A phenylalanine on one of the target's helices was the most distinctive residue of this site, an aromatic ring amid polar loops and several arginines. The target was a 3'-5' exonuclease from Bacteroidota, possibly a single domain of it, and the binder was a 70-residue helical miniprotein. All structures were modelled, and every statement about binding is a prediction drawn from those models, not a measurement.

Target sequence: MPPSEFVVIDVETTNGDPLHAGIIEVAVIVHDDLQEVERWNTLVRSTRTISPFVERLTGIRSGMLVTAPTFADVAPRLGASVKDRIMVAHNVRYDMTALQQEFARTGTHFGPDTLCTERLARRLIPGLTHYNLGNLCRHLGISRGHEHRAAHDAQATLNLLLRLIQDHGSARILEAVVPGQAMMRA

Starting binder sequence: MEEFRKELIEEFLREVKRNDKDYWKFILDFAMEVLEEMGDDEGLDEVMELYRKLEVANEDEFDEIIKKYL

Predicted structure:
Amino acid sequence: MPPSEFVVIDVETTNGDPLHAGIIEVAVIVHDDLQEVERWNTLVRSTRTISPFVERLTGIRSGMLVTAPTFADVAPRLGASVKDRIMVAHNVRYDMTALQQEFARTGTHFGPDTLCTERLARRLIPGLTHYNLGNLCRHLGISRGHEHRAAHDAQATLNLLLRLIQDHGSARILEAVVPGQAMMRA
Amino acid sequence: MEEFRKELIEEFLREVKRNDKDYWKFILDFAMEVLEEMGDDEGLDEVMELYRKLEVANEDEFDEIIKKYL
């Protein structure tokens, strides 16, 4: 089986609309050949207003962001973590949209190959009522904690990915990778 | 309380209406996460049922369902 180099990413944003939100937290877990080789997370300063529901969900308040790095400050490290790896997220479309908006503001293209654990789970575990991360974790007995911060959700997404690899084999999981080709970059 | 739950659902459904319908699943996932954190099982059930209805709705049904809450 070919080796798998994954980077699990989760973001928190100012609201539920990825086209108009700003990223306020990023968590990254680099997992090469089923071994964790790097893990980091940071708050991110945003000029956008944080929805009261996001504040309630994440515990992130605007005062906490005053001293946080900007996305431009974070982008080089995030790019390095993603380079030559498959980006894993539970809501890839959402995370990619938010990340692409932020990277575009820095003048950098962002388009890694991706693997969506939500879409994988819909294919491999049919018949659930919902495929959000919380419901899947409950169904599979994966610990998730009740804090809705990027680091906890990134860990839960990684645990879901590893469980799917364990149950179905890495070759079948890798078939679901969506390339970051010119069609997706244009 | 039930009033807070109503306000929460209405707030997220306004985001659904303001945005392209392609993002409504992500917006409702946020709402479910908030209700789960609050321990509001009745609210969680309500949003999950709303999700199911929207998932199978045609364009006219979708708009009518959203309008009921707003």

At the start, the binder's first helix met that ring, target Phe53, through Phe4, Leu8, Glu11 and Phe12. Its second helix ran across the site, with Phe30 against target Gly16 and Leu57, and acidic side chains paired with target Arg93, Arg138 and Arg144. Each variant was made from, and compared with, the best design so far, called the incumbent. All mutations were in the binder.

Mutating alanine 31 to phenylalanine, in the second helix, was expected to enhance affinity. The alanine had made no steady contact, whereas the new ring reached target Phe53, as did the neighboring binder Phe30. Burying more of the target's aromatic surface probably accounted for the gain, and this variant became the incumbent.

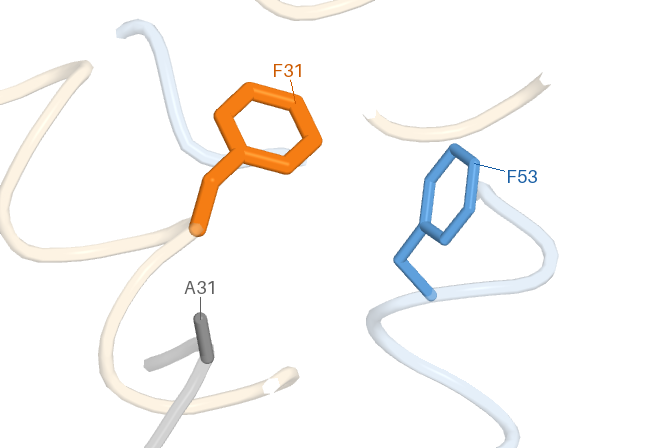
Alanine 31 to phenylalanine beside target Phe53, with the old side chain in gray, the new one in orange and target residues in blue. Each close-up shows one of several predicted models, with close polar atoms joined by dashes; only those that persist from model to model count as bonds in the text.

Changing leucine 44 to glutamate, in the third helix, left predicted affinity about the same. Neither side chain held a steady contact with the target, which may explain the tolerance. Binder Glu33 gained a salt bridge to target Arg149 without evident benefit, and the incumbent stayed.

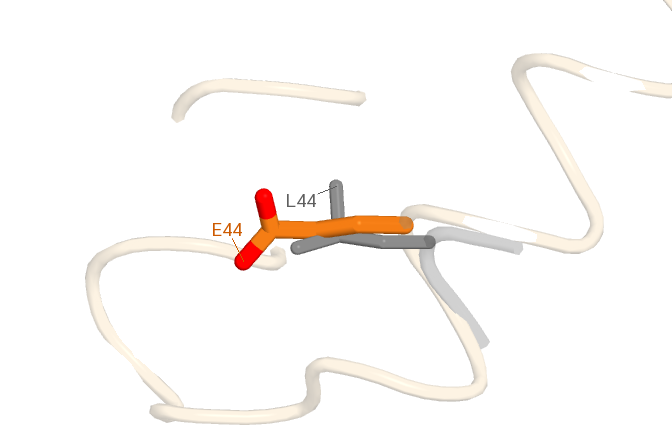
Leucine 44 to glutamate, with no target residue near enough to be drawn.

No real change in affinity was expected from isoleucine 27 to valine. This second-helix isoleucine had only grazed target Gly16 and Asp17, and the valine still brushed Gly16. The lost methylene apparently mattered little, and the mutation was not kept.

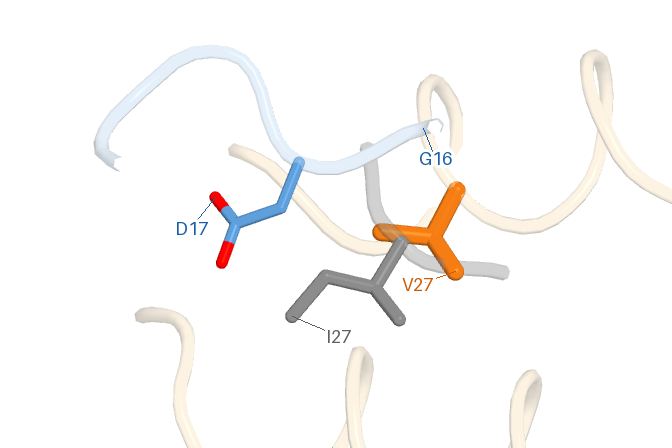
Isoleucine 27 to valine near target Gly16 and Asp17.

Together, glutamate 11 to methionine and aspartate 29 to leucine were expected to reduce affinity sharply. Glu11, in the first helix, had rested against target Phe53, while Asp29, in the second, had lain at the edge of target Asn91. The variant could not be placed reliably on the target and was discarded. Both mutations exchanged a charge for a nonpolar group, but their effects could not be separated.

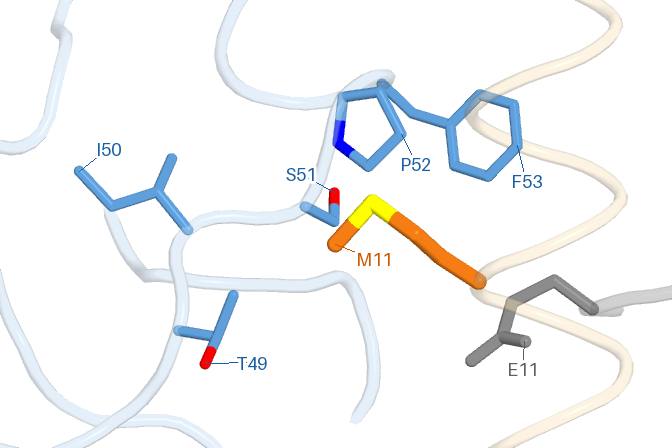
Glutamate 11 to methionine, laid onto the earlier pose, with target Ser51, Pro52 and Phe53.

With tyrosine 23 to lysine, in the second helix, expected affinity was essentially unchanged. The tyrosine had leaned on target Leu19, whereas the lysine met Pro18 and the binder shifted. Binder Glu7 and Asn19 gained contacts, but Phe30 left target Phe53 and Lys25 came near the like charge of target Arg93. Gains and losses may have cancelled, and the incumbent stood.

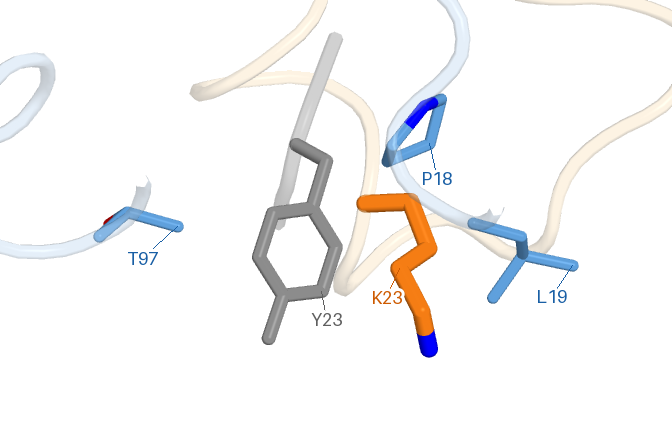
Tyrosine 23 to lysine with target Pro18, Leu19 and Thr97.

A large reduction in affinity was predicted for phenylalanine 30 to glutamine. From the second helix, the ring had fitted against target Asn15, Gly16, Phe53 and Val54, bridging a loop and a helix. With glutamine, no dependable binding arrangement emerged, and the variant was dropped. A flexible polar amide was probably a poor substitute for a broad nonpolar face here.

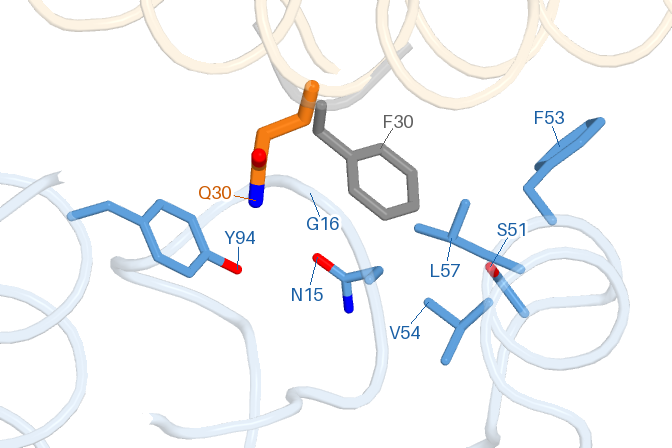
Phenylalanine 30 to glutamine, laid onto the earlier pose, with target Asn15, Gly16, Phe53 and Val54.

Leucine 8 to glutamine, in the first helix, was expected to reduce affinity greatly. The leucine had lain against target Phe53, and without it the model found no convincing placement for the binder. This suggested that a polar group was unwelcome in the nonpolar cluster around that ring. Leucine was retained.

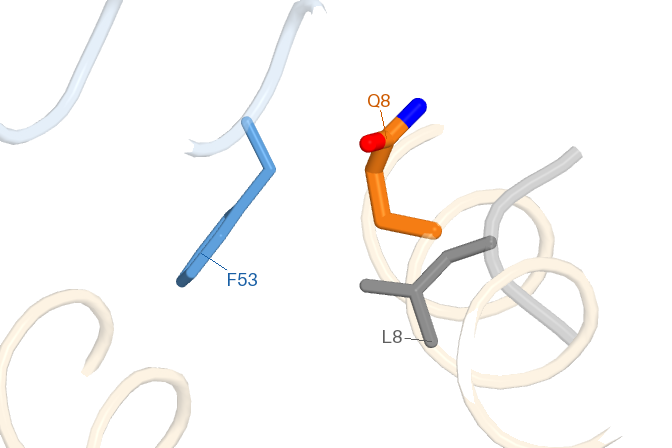
Leucine 8 to glutamine beside target Phe53.

The pairing of phenylalanine 26 to threonine with glutamate 36 to aspartate, both in the second helix, was expected to enhance affinity. Threonine kept the ring's contacts with target Pro18, Arg93 and Tyr94, so aromatic bulk seemed dispensable there. Glu36 had only skimmed target Asn132, whereas the shorter aspartate hydrogen-bonded to it and formed a salt bridge with Arg138. Binder Met32 also reached target His130. The new polar bonds offered a plausible explanation, although neither mutation was tested alone. Both passed into the new incumbent.

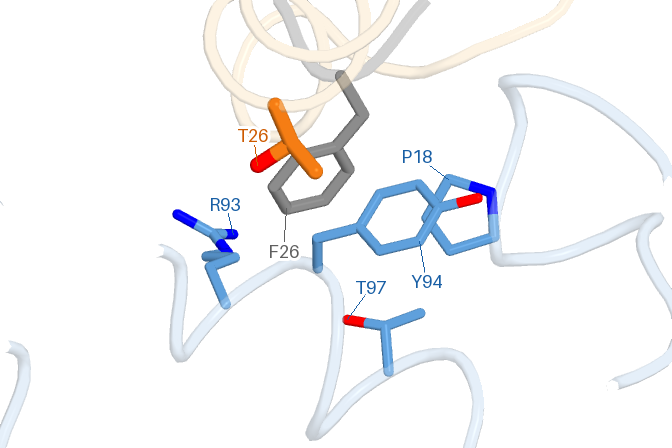
Phenylalanine 26 to threonine with target Pro18, Arg93, Tyr94 and Thr97.

Glutamate 15 to serine, in the first helix, was expected to reduce affinity severely. The glutamate had lain along target Gly16 and Asp17 and hydrogen-bonded to the Asp17 backbone, while serine merely touched Asp17. The binder shifted, and its Arg18 and Asn19 lost their bonds to Asp17. New bonds from binder Glu7, Glu11 and Tyr23 did not compensate. Serine was probably too short to anchor this loop, and it was rejected.

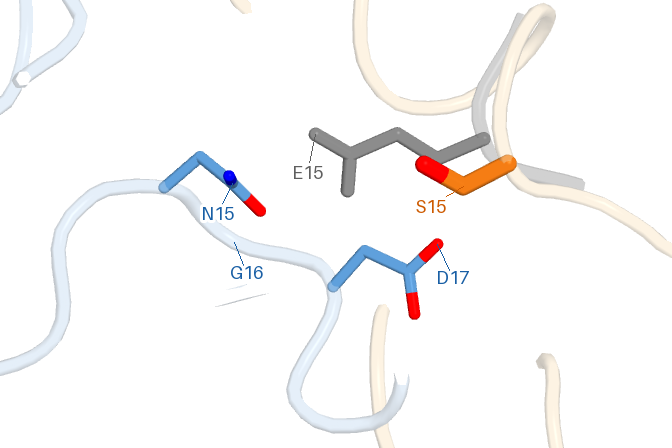
Glutamate 15 to serine with target Asn15, Gly16 and Asp17.

When glutamate 15 to serine was combined with phenylalanine 30 to alanine, predicted affinity fell far below the incumbent's. Ser15 made no lasting contact. Ala30 touched only target Tyr94, giving up the ring's contacts with Asn15, Gly16, Phe53, Val54 and Leu57. Because the serine alone had already been costly, the alanine's share was uncertain. Neither was kept.

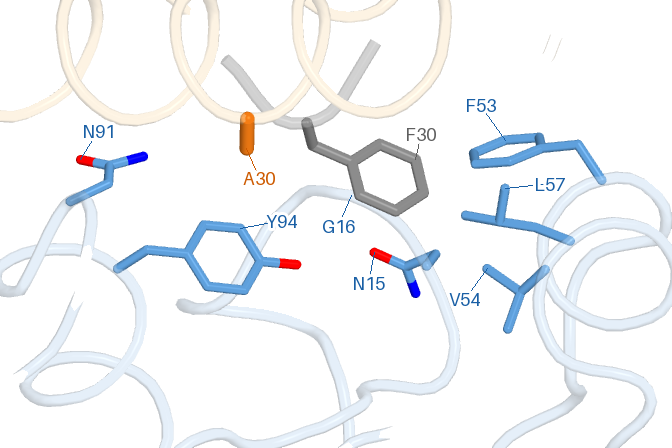
Phenylalanine 30 to alanine with target Gly16, Phe53, Leu57 and Tyr94.

Phenylalanine 4 to tyrosine with glutamate 7 to tyrosine, both in the first helix, was expected to reduce affinity. Phe4 had contacted target Phe53 and Arg56, whereas Tyr4 hydrogen-bonded to Arg56 but left Phe53. Tyr7 settled against Phe53, which the glutamate had only grazed. Elsewhere, binder Glu37 paired with target Arg144, but Phe30 lost target Val54 and Lys25 lost its salt bridge to target Glu118. The added bulk may have disturbed the fit, and the incumbent remained.

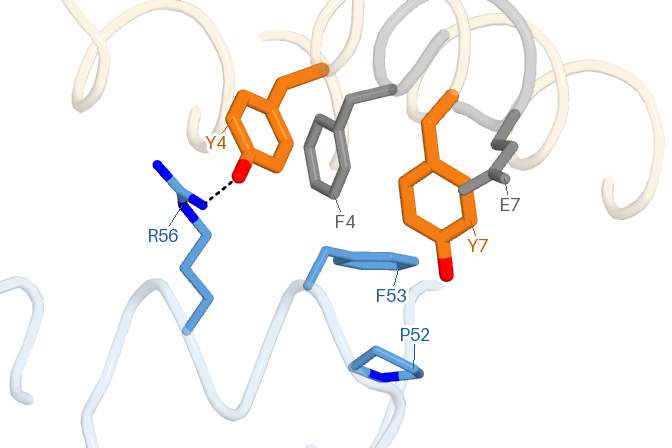
Phenylalanine 4 to tyrosine and glutamate 7 to tyrosine with target Pro52, Phe53 and Arg56.

A steep loss of affinity was expected from phenylalanine 30 to isoleucine together with leucine 44 to lysine. Phe30 had spanned the target's Gly16 loop and Phe53 helix, and Leu44 by then contacted target His130. The modelled complex became too uncertain to interpret, and the variant was set aside. Branched isoleucine may have been unable to replace a flat ring, consistent with the other Phe30 variants, but the lysine could also have contributed.

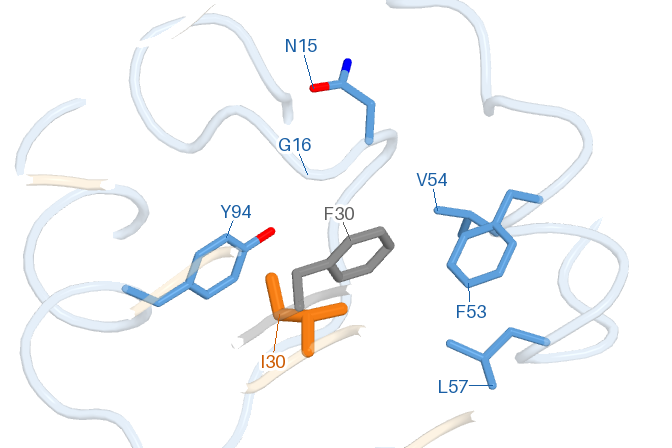
Phenylalanine 30 to isoleucine with target Gly16, Phe53, Val54 and Leu57.

Aspartate 22 to glutamate, early in the second helix, made little difference to predicted affinity. A backbone hydrogen bond with target Arg93 gave way to a marginal contact, and binder Asp36 lost its hydrogen bond to target Asn132. Neither bond appeared decisive, and aspartate stayed.

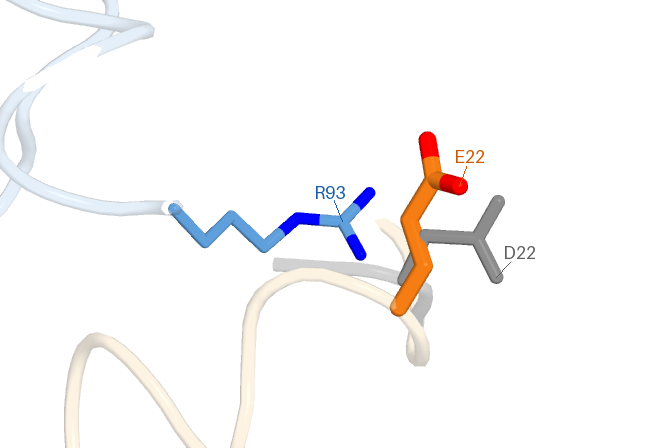
Aspartate 22 to glutamate beside target Arg93.

Aspartate 29 to lysine and valine 34 to alanine, made together in the second helix, were expected to enhance affinity. Asp29 had hydrogen-bonded to target Asn91. Lysine lay along that residue and formed a salt bridge with target Glu118, a partner that binder Lys25 gave up. Alanine preserved the valine's contacts with target Phe53 and Leu57, while binder Glu15 and Phe31 engaged target Gly16 more fully and Phe30 reached Tyr94. Better charge matching, closer seating or both may have helped, and the pair entered the incumbent.

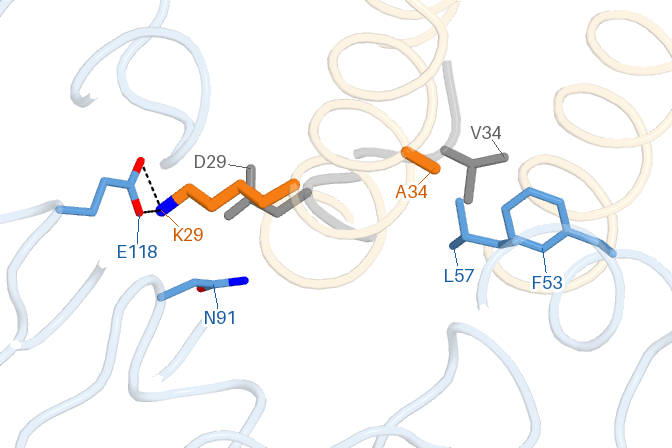
Valine 34 to alanine and aspartate 29 to lysine with target Phe53, Leu57, Asn91 and Glu118.

Enhanced affinity was predicted for leucine 8 to alanine. The small side chain still touched target Phe53. Binder Glu33 gained target Arg144, Met48 replaced Met32 against target His130, and Glu37 lost a hydrogen bond to target His148. These contacts did not clearly explain the gain. Given the earlier glutamine result, position 8 seemed to need nonpolar character more than size. The mutation was kept.

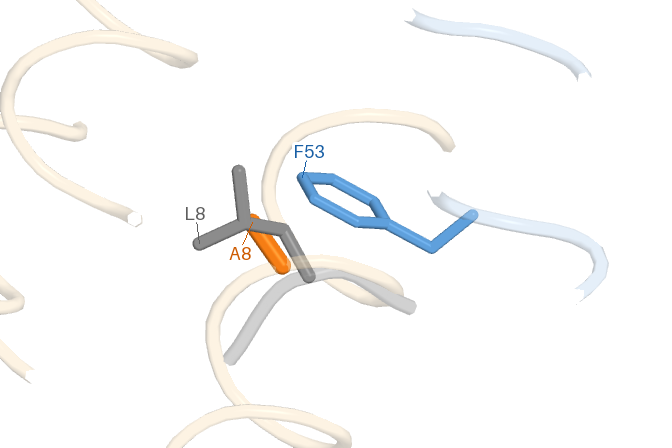
Leucine 8 to alanine beside target Phe53.

That variant was the best overall, with a confidently modelled interface and an expected affinity far above that of the start. It carried Ala8, Thr26, Lys29, Phe31, Ala34 and Asp36.

Final binder sequence: MEEFRKEAIEEFLREVKRNDKDYWKTILKFFMEALDEMGDDEGLDEVMELYRKLEVANEDEFDEIIKKYL

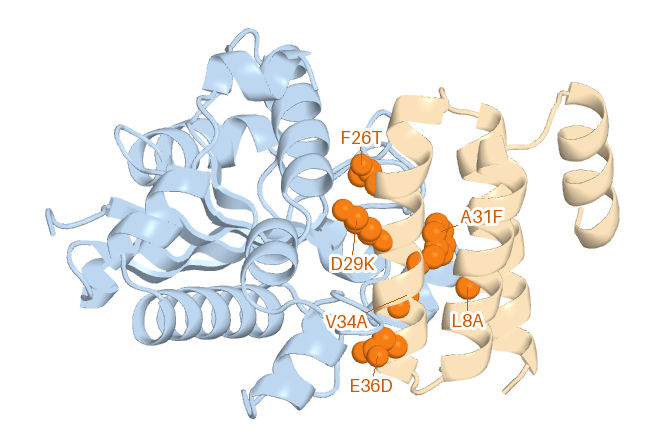
The final complex, with the target in pale blue, the binder in pale orange and side chains that differ from the start as orange spheres.

The predictions favored a nonpolar enclosure for target Phe53, built from phenylalanines at binder positions 4, 30 and 31, with alanine sufficient at 8 and 34. They also favored glutamate at binder position 15, long enough to bond to the backbone of target Gly16 and Asp17, supported by binder Arg18 and Asn19. Further along the site, the best model matched charges, pairing binder Lys29 with target Glu118, and binder Glu33 and Asp36 with target Arg144 and Arg138, although these pairings were never tested singly. Binder positions 22, 23 and 27 tolerated the substitutions tried. The predictions argued against glutamine at 8 or 30, serine at 15 and paired tyrosines at 4 and 7, and no variant lacking the ring at position 30 fared well.